# Shaping a nanobody interface on a Fusarium cyanovirin-N domain protein

A tryptophan in a surface loop is the most distinctive residue of the site considered here, on a cyanovirin-N domain-containing protein from Fusarium. The binder is a nanobody, and both chains are numbered sequentially rather than by an antibody convention.

Target sequence: MMKRIAVFICLLGSTAAAIDRSCVDIKFDSSTNTLSGRCLPYDNSGYLPTALDLDRCFGYDGKELTPDGKNFSDSCNNCRMFTAPDPWWGGKIYWLGCTCDGKAEEATAPIEAAVAHEYVHNENGVLVC

Starting nanobody: EVQLVESGGGLVQPGGSLRLSCAASGRTISSYILAWYRQAPGKGRELVAGIYSSGITPYADSVKGRFTISRDNAKNTLYLQMNSLRPEDTAVYYCVAKLIVVESPNAPEGTMIDYWGQGTLVTVSS

In silico complex, binder last:
């Protein structure tokens, strides 16, 4: 009976390299487009505070948010962080959503991805892209 | 909403090559996350290769260096170039388009909707 609950927890914990598995207190400040949290370094000595300006990580190409670009805020506003599945491995990950070029449909992109270092990840206690 | 039709499957000898195509209609593929999955006889479906809307392309370890995913947005078509084929690559190959959907504006959680093609059979046999 309790094992069924633990099985659900294990399924939720199947995301690889998700920042929420090695970071806690992940927050997004929509006024500065800054992602912040506390992340474990390689030696597991304790969670270290870290912050990342997402303009350093994402651009906008006129259609979509691009994780190998920069300065998406030149074209995008009303940005938010939400959760949705990792497209390949399951489990919830953080996503960025913005209103861009005045379009009605929100542009979205994963903030983190298990298989792509170009997305935001924890590097020795520091959020980087 | 998007319809996907795979083609290019067939019988090929070990070491051979095939190019799979996935023609999309109903919607353009440029904003979708796209993937190839495969299902070998008696096994579950597994990811082969994906392509994020950004152009970043993850691969399953078993196909790295041999398979290349690509897309042509002008032709609304996804491709899988398969080189150095092995008998264990025998499977039905599926094209998949993935879309994040939020149920209402500012919803705190999104869901992934998968649109699947019918599949194309690849047989690698001497």
């Amino acid at each position: 009976m309790m094992k069924r609950i633990a099985v659900f927890i294990c399924l939720l914990g199947s995301t690889a390299a998700a920042i929420d598995r090695s970071c806690v207190d992940i927050k997004f400040d929509s006024s500065t487009n800054t992602l912040s949290g506390r992340c474990l370094p390689y030696d597991n000595s304790g969670y270290l505070p870290t912050a990342l300006d997402l303009d350093r990580c994402f651009g906008y190409d006129g259609k979509e948010l691009t994780p190998d670009g920069k300065n998406f805020s030149d074209s995008c506003n009303n940005c938010r962080m939400f959760t949705a599945p990792d497209p390949w491995w399951g489990g919830k990950i953080y996503w960025l959503g913005c209103t861009c070029d005045g379009k009605a449909e929100e542009a979205t992109a994963p903030i983190e991805a298990a298989v792509a270092h170009e997305y935001v990840h924890n590097e020795n206690g520091v959020l980087v892209c | 909403e998007v319809q996907l039709v795979e083609s290019g499957g067939g019988l090929v000898q070990p070491g051979g090559s095939l190019r799979l195509s996935c023609a999309a209609s109903g919607r353009t593929i440029s904003s979708y996350i796209l993937a190839w999955y495969r299902q070998a006889p008696g096994k579950g479906r597994e990811l082969v290769a994906g392509i994020y809307s950004s152009g970043i392309t993850p691969y399953a370890d078993s196909v790295k260096g041999r398979f290349t995913i690509s897309r042509d947005n002008a032709k609304n078509t996804l491709y899988l170039q398969m080189n150095s084929l092995r008998p264990e690559d025998t499977a039905v190959y599926y094209c998949v388009a993935k879309l994040i959907v939020v149920e209402s504006p500012n919803a705190p959680e999104g869901t992934m909707i998968d649109y699947w093609g019918q599949g194309t059979l690849v047989t690698v046999s001497s």

Initially, this tryptophan, Trp88, is surrounded by the binder's Ile33, Ala35, Leu47, Tyr52, Pro58 and Lys98, while CDR3 extends along the target strand bearing Arg80, Phe82 and Thr83. Each step modifies the best design so far, the incumbent, and is judged against it. All structures and binding effects are computational estimates that only experiments could confirm.

## 1. Gly110→Gln

Gly110→Gln in CDR3 is predicted to diminish binding sharply. The glycine forms a backbone-to-backbone hydrogen bond with target Thr83, whereas the glutamine variant cannot be placed reliably on the target. A side chain may be hard to accommodate where the backbones meet, and glycine stays.

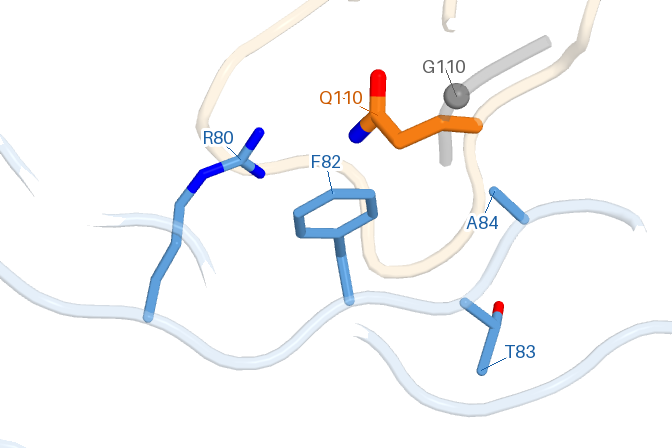
Gly110→Gln is shown with target Arg80, Phe82, Thr83 and Ala84, with the old residue in gray, the new in orange and the target's in blue. Throughout, dashed lines are the polar contacts of just the one model drawn; the description keeps to bonds found in a majority of the models.

## 2. Ser31→Met

With Ser31→Met in CDR1, predicted binding is much weaker. The serine only grazes target Glu64, yet the variant has no dependable bound arrangement. So marginal a contact does not explain the loss, and the starting design stands.

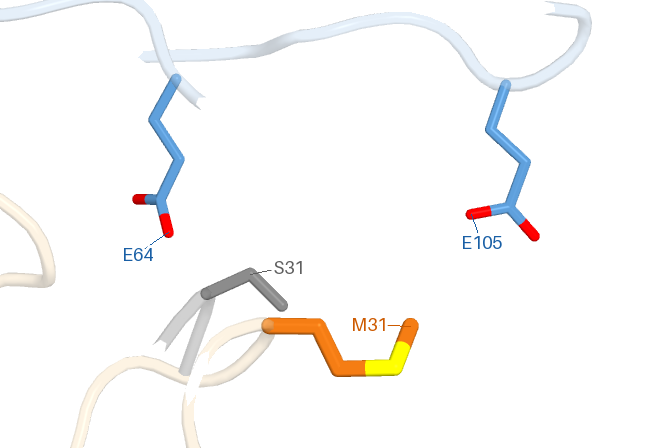
Ser31→Met is shown with target Glu64 and Glu105.

## 3. Ile33→Pro

Ile33→Pro in CDR1 is expected to reduce affinity greatly. Isoleucine lies against target Pro87, Trp88 and Trp95, and with proline no convincing complex emerges. Proline is shorter and restricts the backbone, either of which could unsettle this hydrophobic contact, so isoleucine is retained.

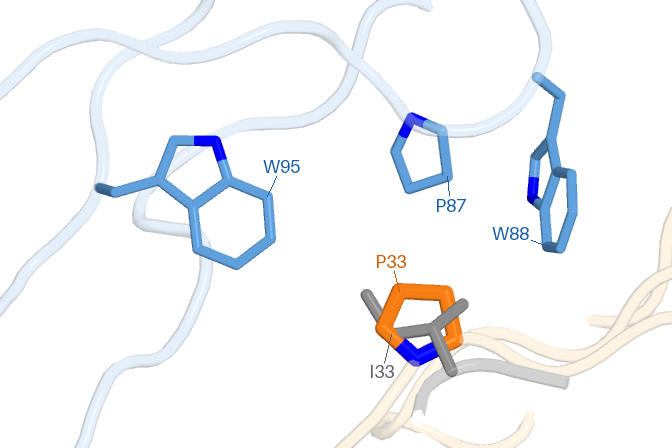
Ile33→Pro is shown with target Pro87, Trp88 and Trp95.

## 4. Ile100→Leu

Ile100→Leu in CDR3 is predicted to boost binding. Both isomers pack against target Phe82 and Trp95, but leucine exchanges a contact with target Ala84 for one with Thr108. Elsewhere, binder Ser30 gains a hydrogen bond to target Lys63. Moving the branch point away from the backbone may fit this aromatic patch better, and the variant becomes the incumbent.

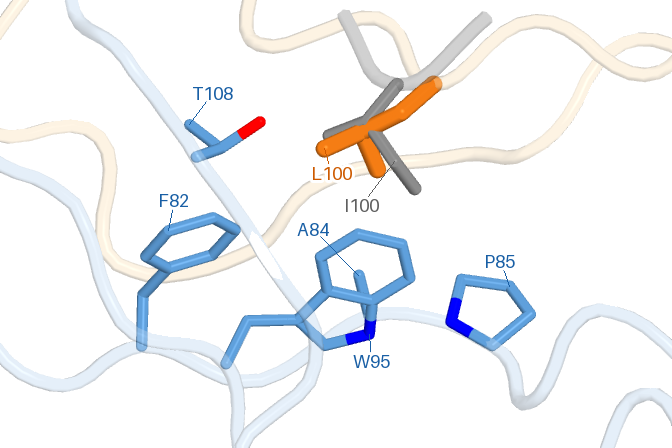
Ile100→Leu is shown with target Phe82, Ala84, Trp95 and Thr108.

## 5. Ser30→Ala

Ser30→Ala in CDR1 is predicted to be harmless but brings no gain. Removing the hydroxyl eliminates the hydrogen bond to target Lys63 and leaves only a glancing contact with Glu64. That bond therefore seems to contribute little, and the incumbent keeps serine.

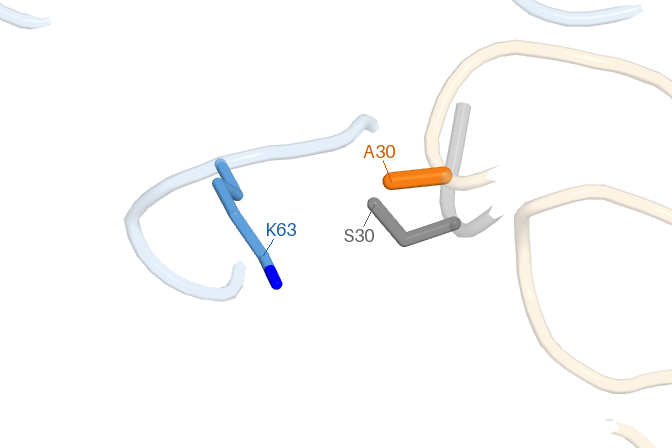
Ser30→Ala is shown with target Lys63.

## 6. Ile33→Pro

Ile33→Pro, now on the Leu100 background, underperforms in silico. This time proline contacts target Pro87 and Trp88, as isoleucine does. However, binder Pro58 loses its contact with Trp88, while binder Leu47 gains one with target Trp89. This suggests a less favorable seating of the target loop, and the substitution is dropped.

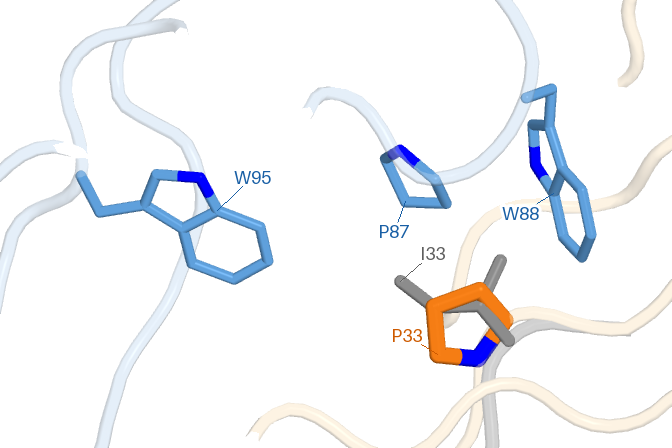
Ile33→Pro appears beside target Pro87, Trp88 and Trp95.

## 7. Gly110→Lys

Predicted binding is weaker with Gly110→Lys. Lysine preserves the backbone bond to target Thr83, rests against Phe82 and forms a salt bridge with Glu106, but it also approaches the positively charged Arg80. Binder Ala35, Tyr52 and Ile56 lose contact with target Trp88, Tyr119 and Glu118, respectively. Repulsion may contribute, but since neutral glutamine also fares poorly, the likelier common cause is a need for glycine's small size or flexibility. The incumbent stands.

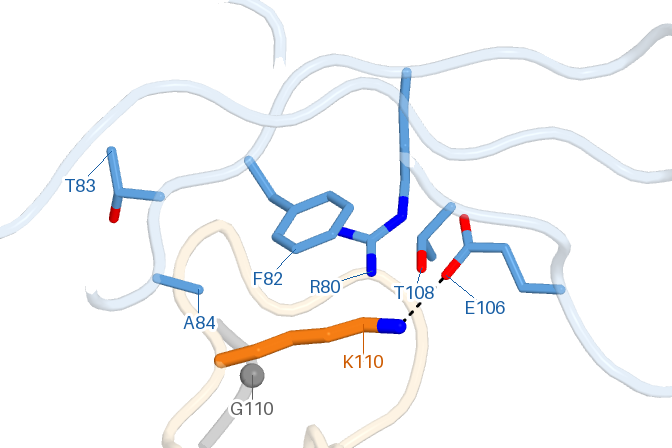
Gly110→Lys is shown with target Arg80, Phe82, Thr83 and Glu106.

## 8. Met112→Trp

Met112→Trp in CDR3 is predicted to be very harmful. Tryptophan keeps methionine's contacts with target Pro85, Pro87 and Trp95 and adds a hydrogen bond to the Pro85 backbone. Meanwhile, binder Tyr52 parts from target Tyr119, and binder Ser30 loses its bond to Lys63. The rigid ring may displace the nanobody where a flexible chain can adapt, and methionine is kept.

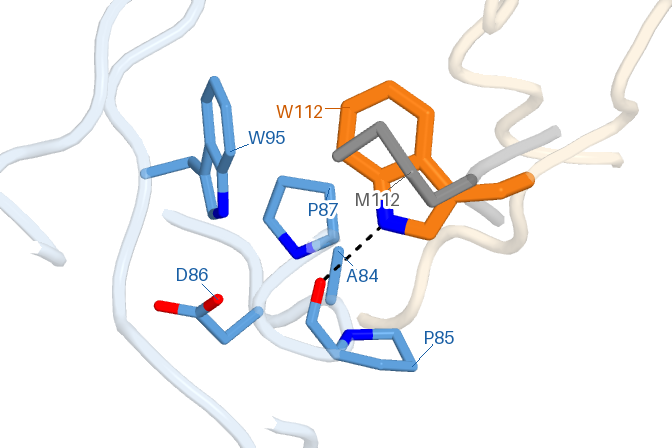
Met112→Trp is shown with target Pro85, Pro87 and Trp95.

## 9. Pro58→Ile

Pro58→Ile in CDR2 is expected to enhance affinity. Both residues touch target Trp88 and Val115, so the contacts alone do not explain the gain. Isoleucine may fill this hydrophobic space more fully or relieve a backbone constraint. It joins Leu100 in the incumbent.

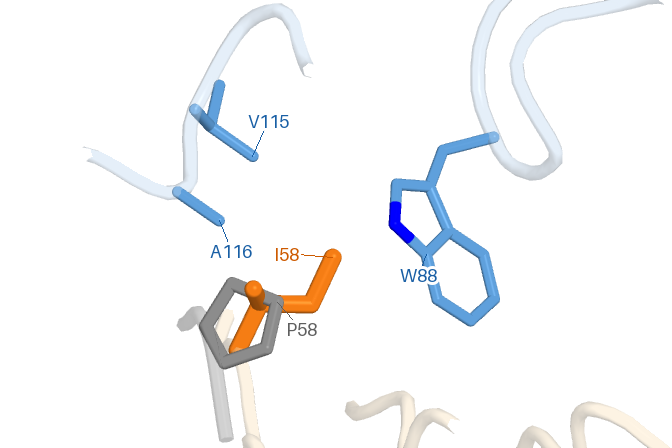
Pro58→Ile is shown with target Trp88, Val115 and Ala116.

## 10. Ser104→Asp

Ser104→Asp in CDR3 leaves predicted binding essentially unchanged. Serine merely brushes target Arg80, and aspartate, despite its complementary charge, finds no lasting partner on the target. Binder Ala35 loses contact with Trp88 at no evident net cost. The substitution is not carried forward.

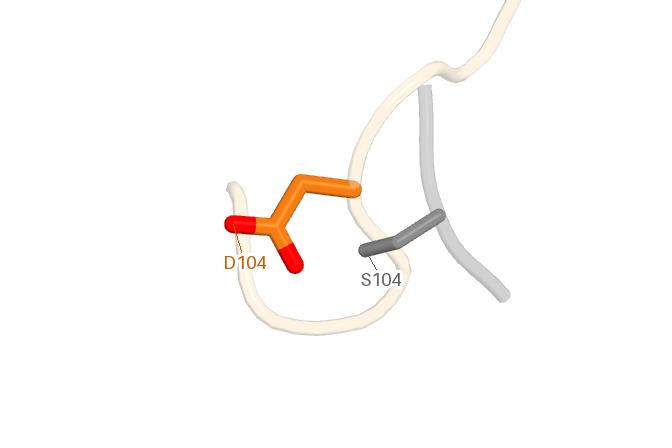
Ser104→Asp is shown with no target residue near enough to draw.

## 11. Ser104→Gln

Ser104→Gln is predicted to be neutral. Although longer, glutamine makes the same faint contact with target Arg80 as serine does. The position appears peripheral, and serine remains.

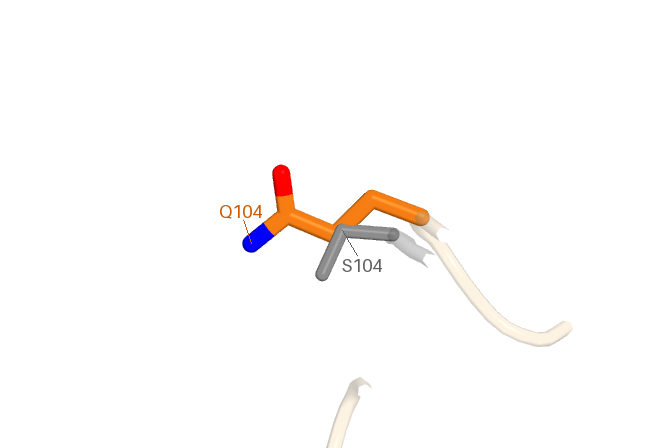
Ser104→Gln is shown, again without a target residue in range.

## 12. Ser53→His/Ser54→Asn/Ile56→Pro

The CDR2 combination Ser53→His/Ser54→Asn/Ile56→Pro outperforms the incumbent in silico. Position 53 trades a hydrogen bond to target Glu64 for bonds to the backbone and side chain of Thr108. Position 54 leaves target Pro67 to pack against Glu64 and hydrogen-bond to the Leu65 backbone, while position 56 shifts from target Glu118 to Pro67. Binder Ala35 loses its Trp88 contact.

The longer polar side chains may anchor CDR2 to two separate stretches of the target, although this step cannot apportion the credit. All three substitutions enter the incumbent.

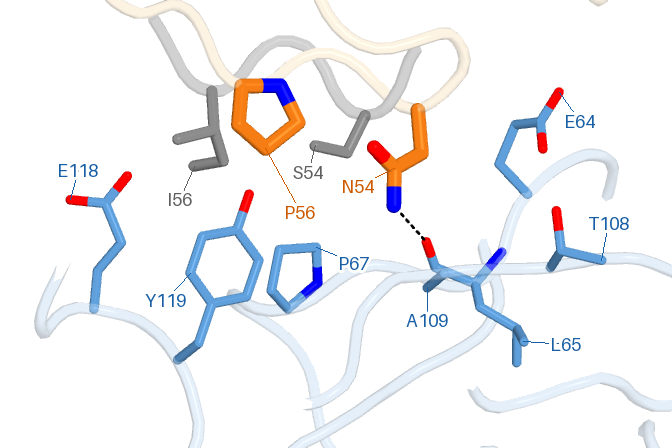
Ser54→Asn/Ile56→Pro is shown with target Glu64, Leu65, Pro67, Thr108 and Glu118.

## 13. Ser30→Asp

Ser30→Asp is expected to leave affinity about the same. In this incumbent, serine only skims target Lys63 and Glu64, whereas aspartate packs against Lys63 and forms a salt bridge with it. The cost of removing water from the charges may offset their attraction. As with alanine, the position seems to matter little, and serine stays.

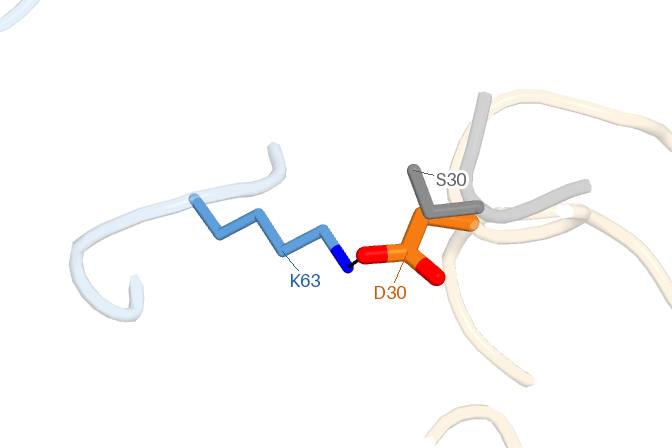
Ser30→Asp is shown with target Lys63.

## 14. Gly50→Trp

Gly50→Trp in CDR2 is predicted to diminish binding severely. Glycine scarcely reaches target Trp88, while the new ring contacts both Pro87 and Trp88, and binder His53 gains a contact with target Trp95. However, binder Ile33 and Tyr52 no longer pack against Trp88, and Tyr52 also loses its hydrogen bond to it. Glycine, which is retained, probably leaves the room that the target's tryptophan needs.

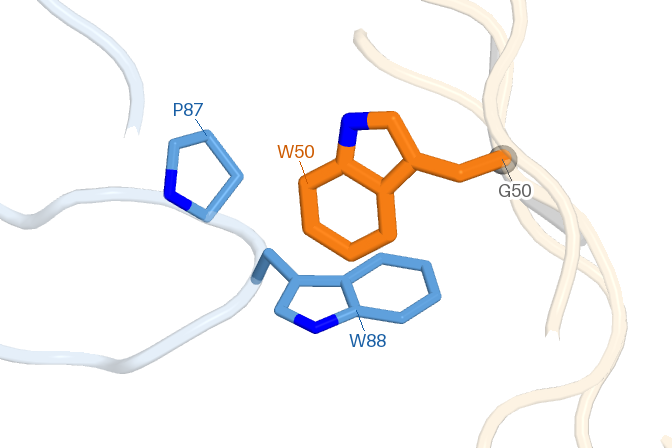
Gly50→Trp is shown with target Pro87 and Trp88.

## 15. His53→Ser

With the reversion His53→Ser, predicted binding is far weaker. Serine regains its hydrogen bond to target Glu64, but the bonds to Thr108 disappear. Because binder Asn54 and Pro56 remain, this step isolates histidine as important in the remodelled loop, plausibly because it reaches Thr108. Histidine is kept.

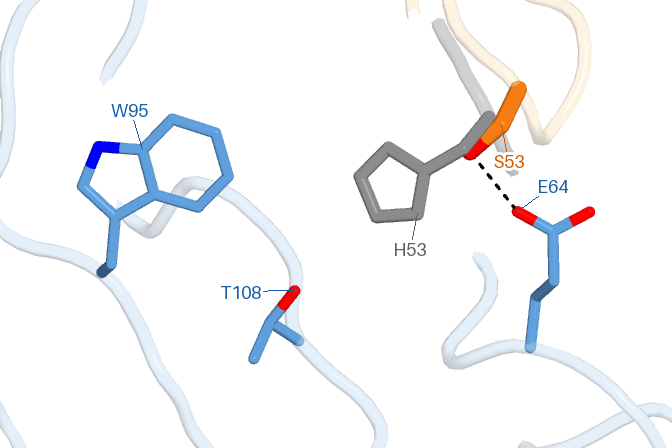
His53→Ser is shown with target Glu64, Trp95 and Thr108.

## The resulting design and the target's preferences

The best design carries Ser53→His/Ser54→Asn/Ile56→Pro/Pro58→Ile/Ile100→Leu. Its interface is modelled with confidence, and its predicted binding is far stronger than that of the starting nanobody.

Final nanobody: EVQLVESGGGLVQPGGSLRLSCAASGRTISSYILAWYRQAPGKGRELVAGIYHNGPTIYADSVKGRFTISRDNAKNTLYLQMNSLRPEDTAVYYCVAKLLVVESPNAPEGTMIDYWGQGTLVTVSS

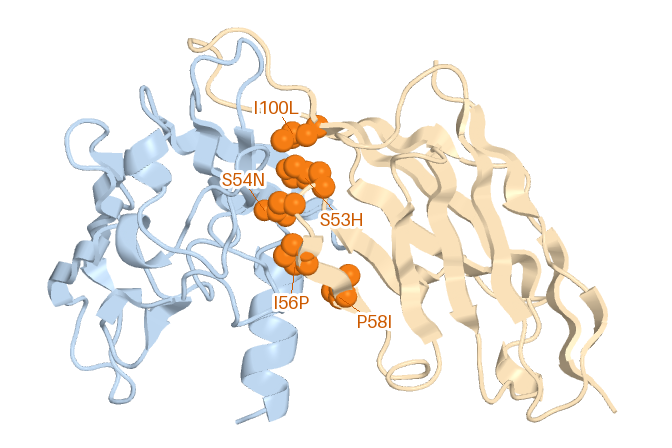
The final complex shows the target in pale blue and the binder in pale orange, with side chains that differ from the start as orange spheres.

The predictions favor a binder that encloses target Trp88 without crowding it. Binder Ile33, Leu47, Tyr52, Ile58 and Lys98 line this pocket, with Gly50 leaving space. Against target Phe82, Pro85 and Trp95, they favor nonaromatic hydrophobic side chains, namely leucine at binder position 100 and methionine at 112.

The favored polar contacts join binder His53 to target Thr108 and the backbone of binder Gly110 to target Thr83. Binder Asn54 and Pro56, like the salt bridge from binder Glu109 to target Lys92, belong to the modelled interface but are not tested individually.

Changes at binder positions 30 and 104 offer no predicted gain, even when a salt bridge forms. The predictions argue against methionine at 31, proline at 33, serine at 53 in the remodelled loop, long side chains at 110 and tryptophan at 50 or 112, where new local contacts come with losses elsewhere in the interface.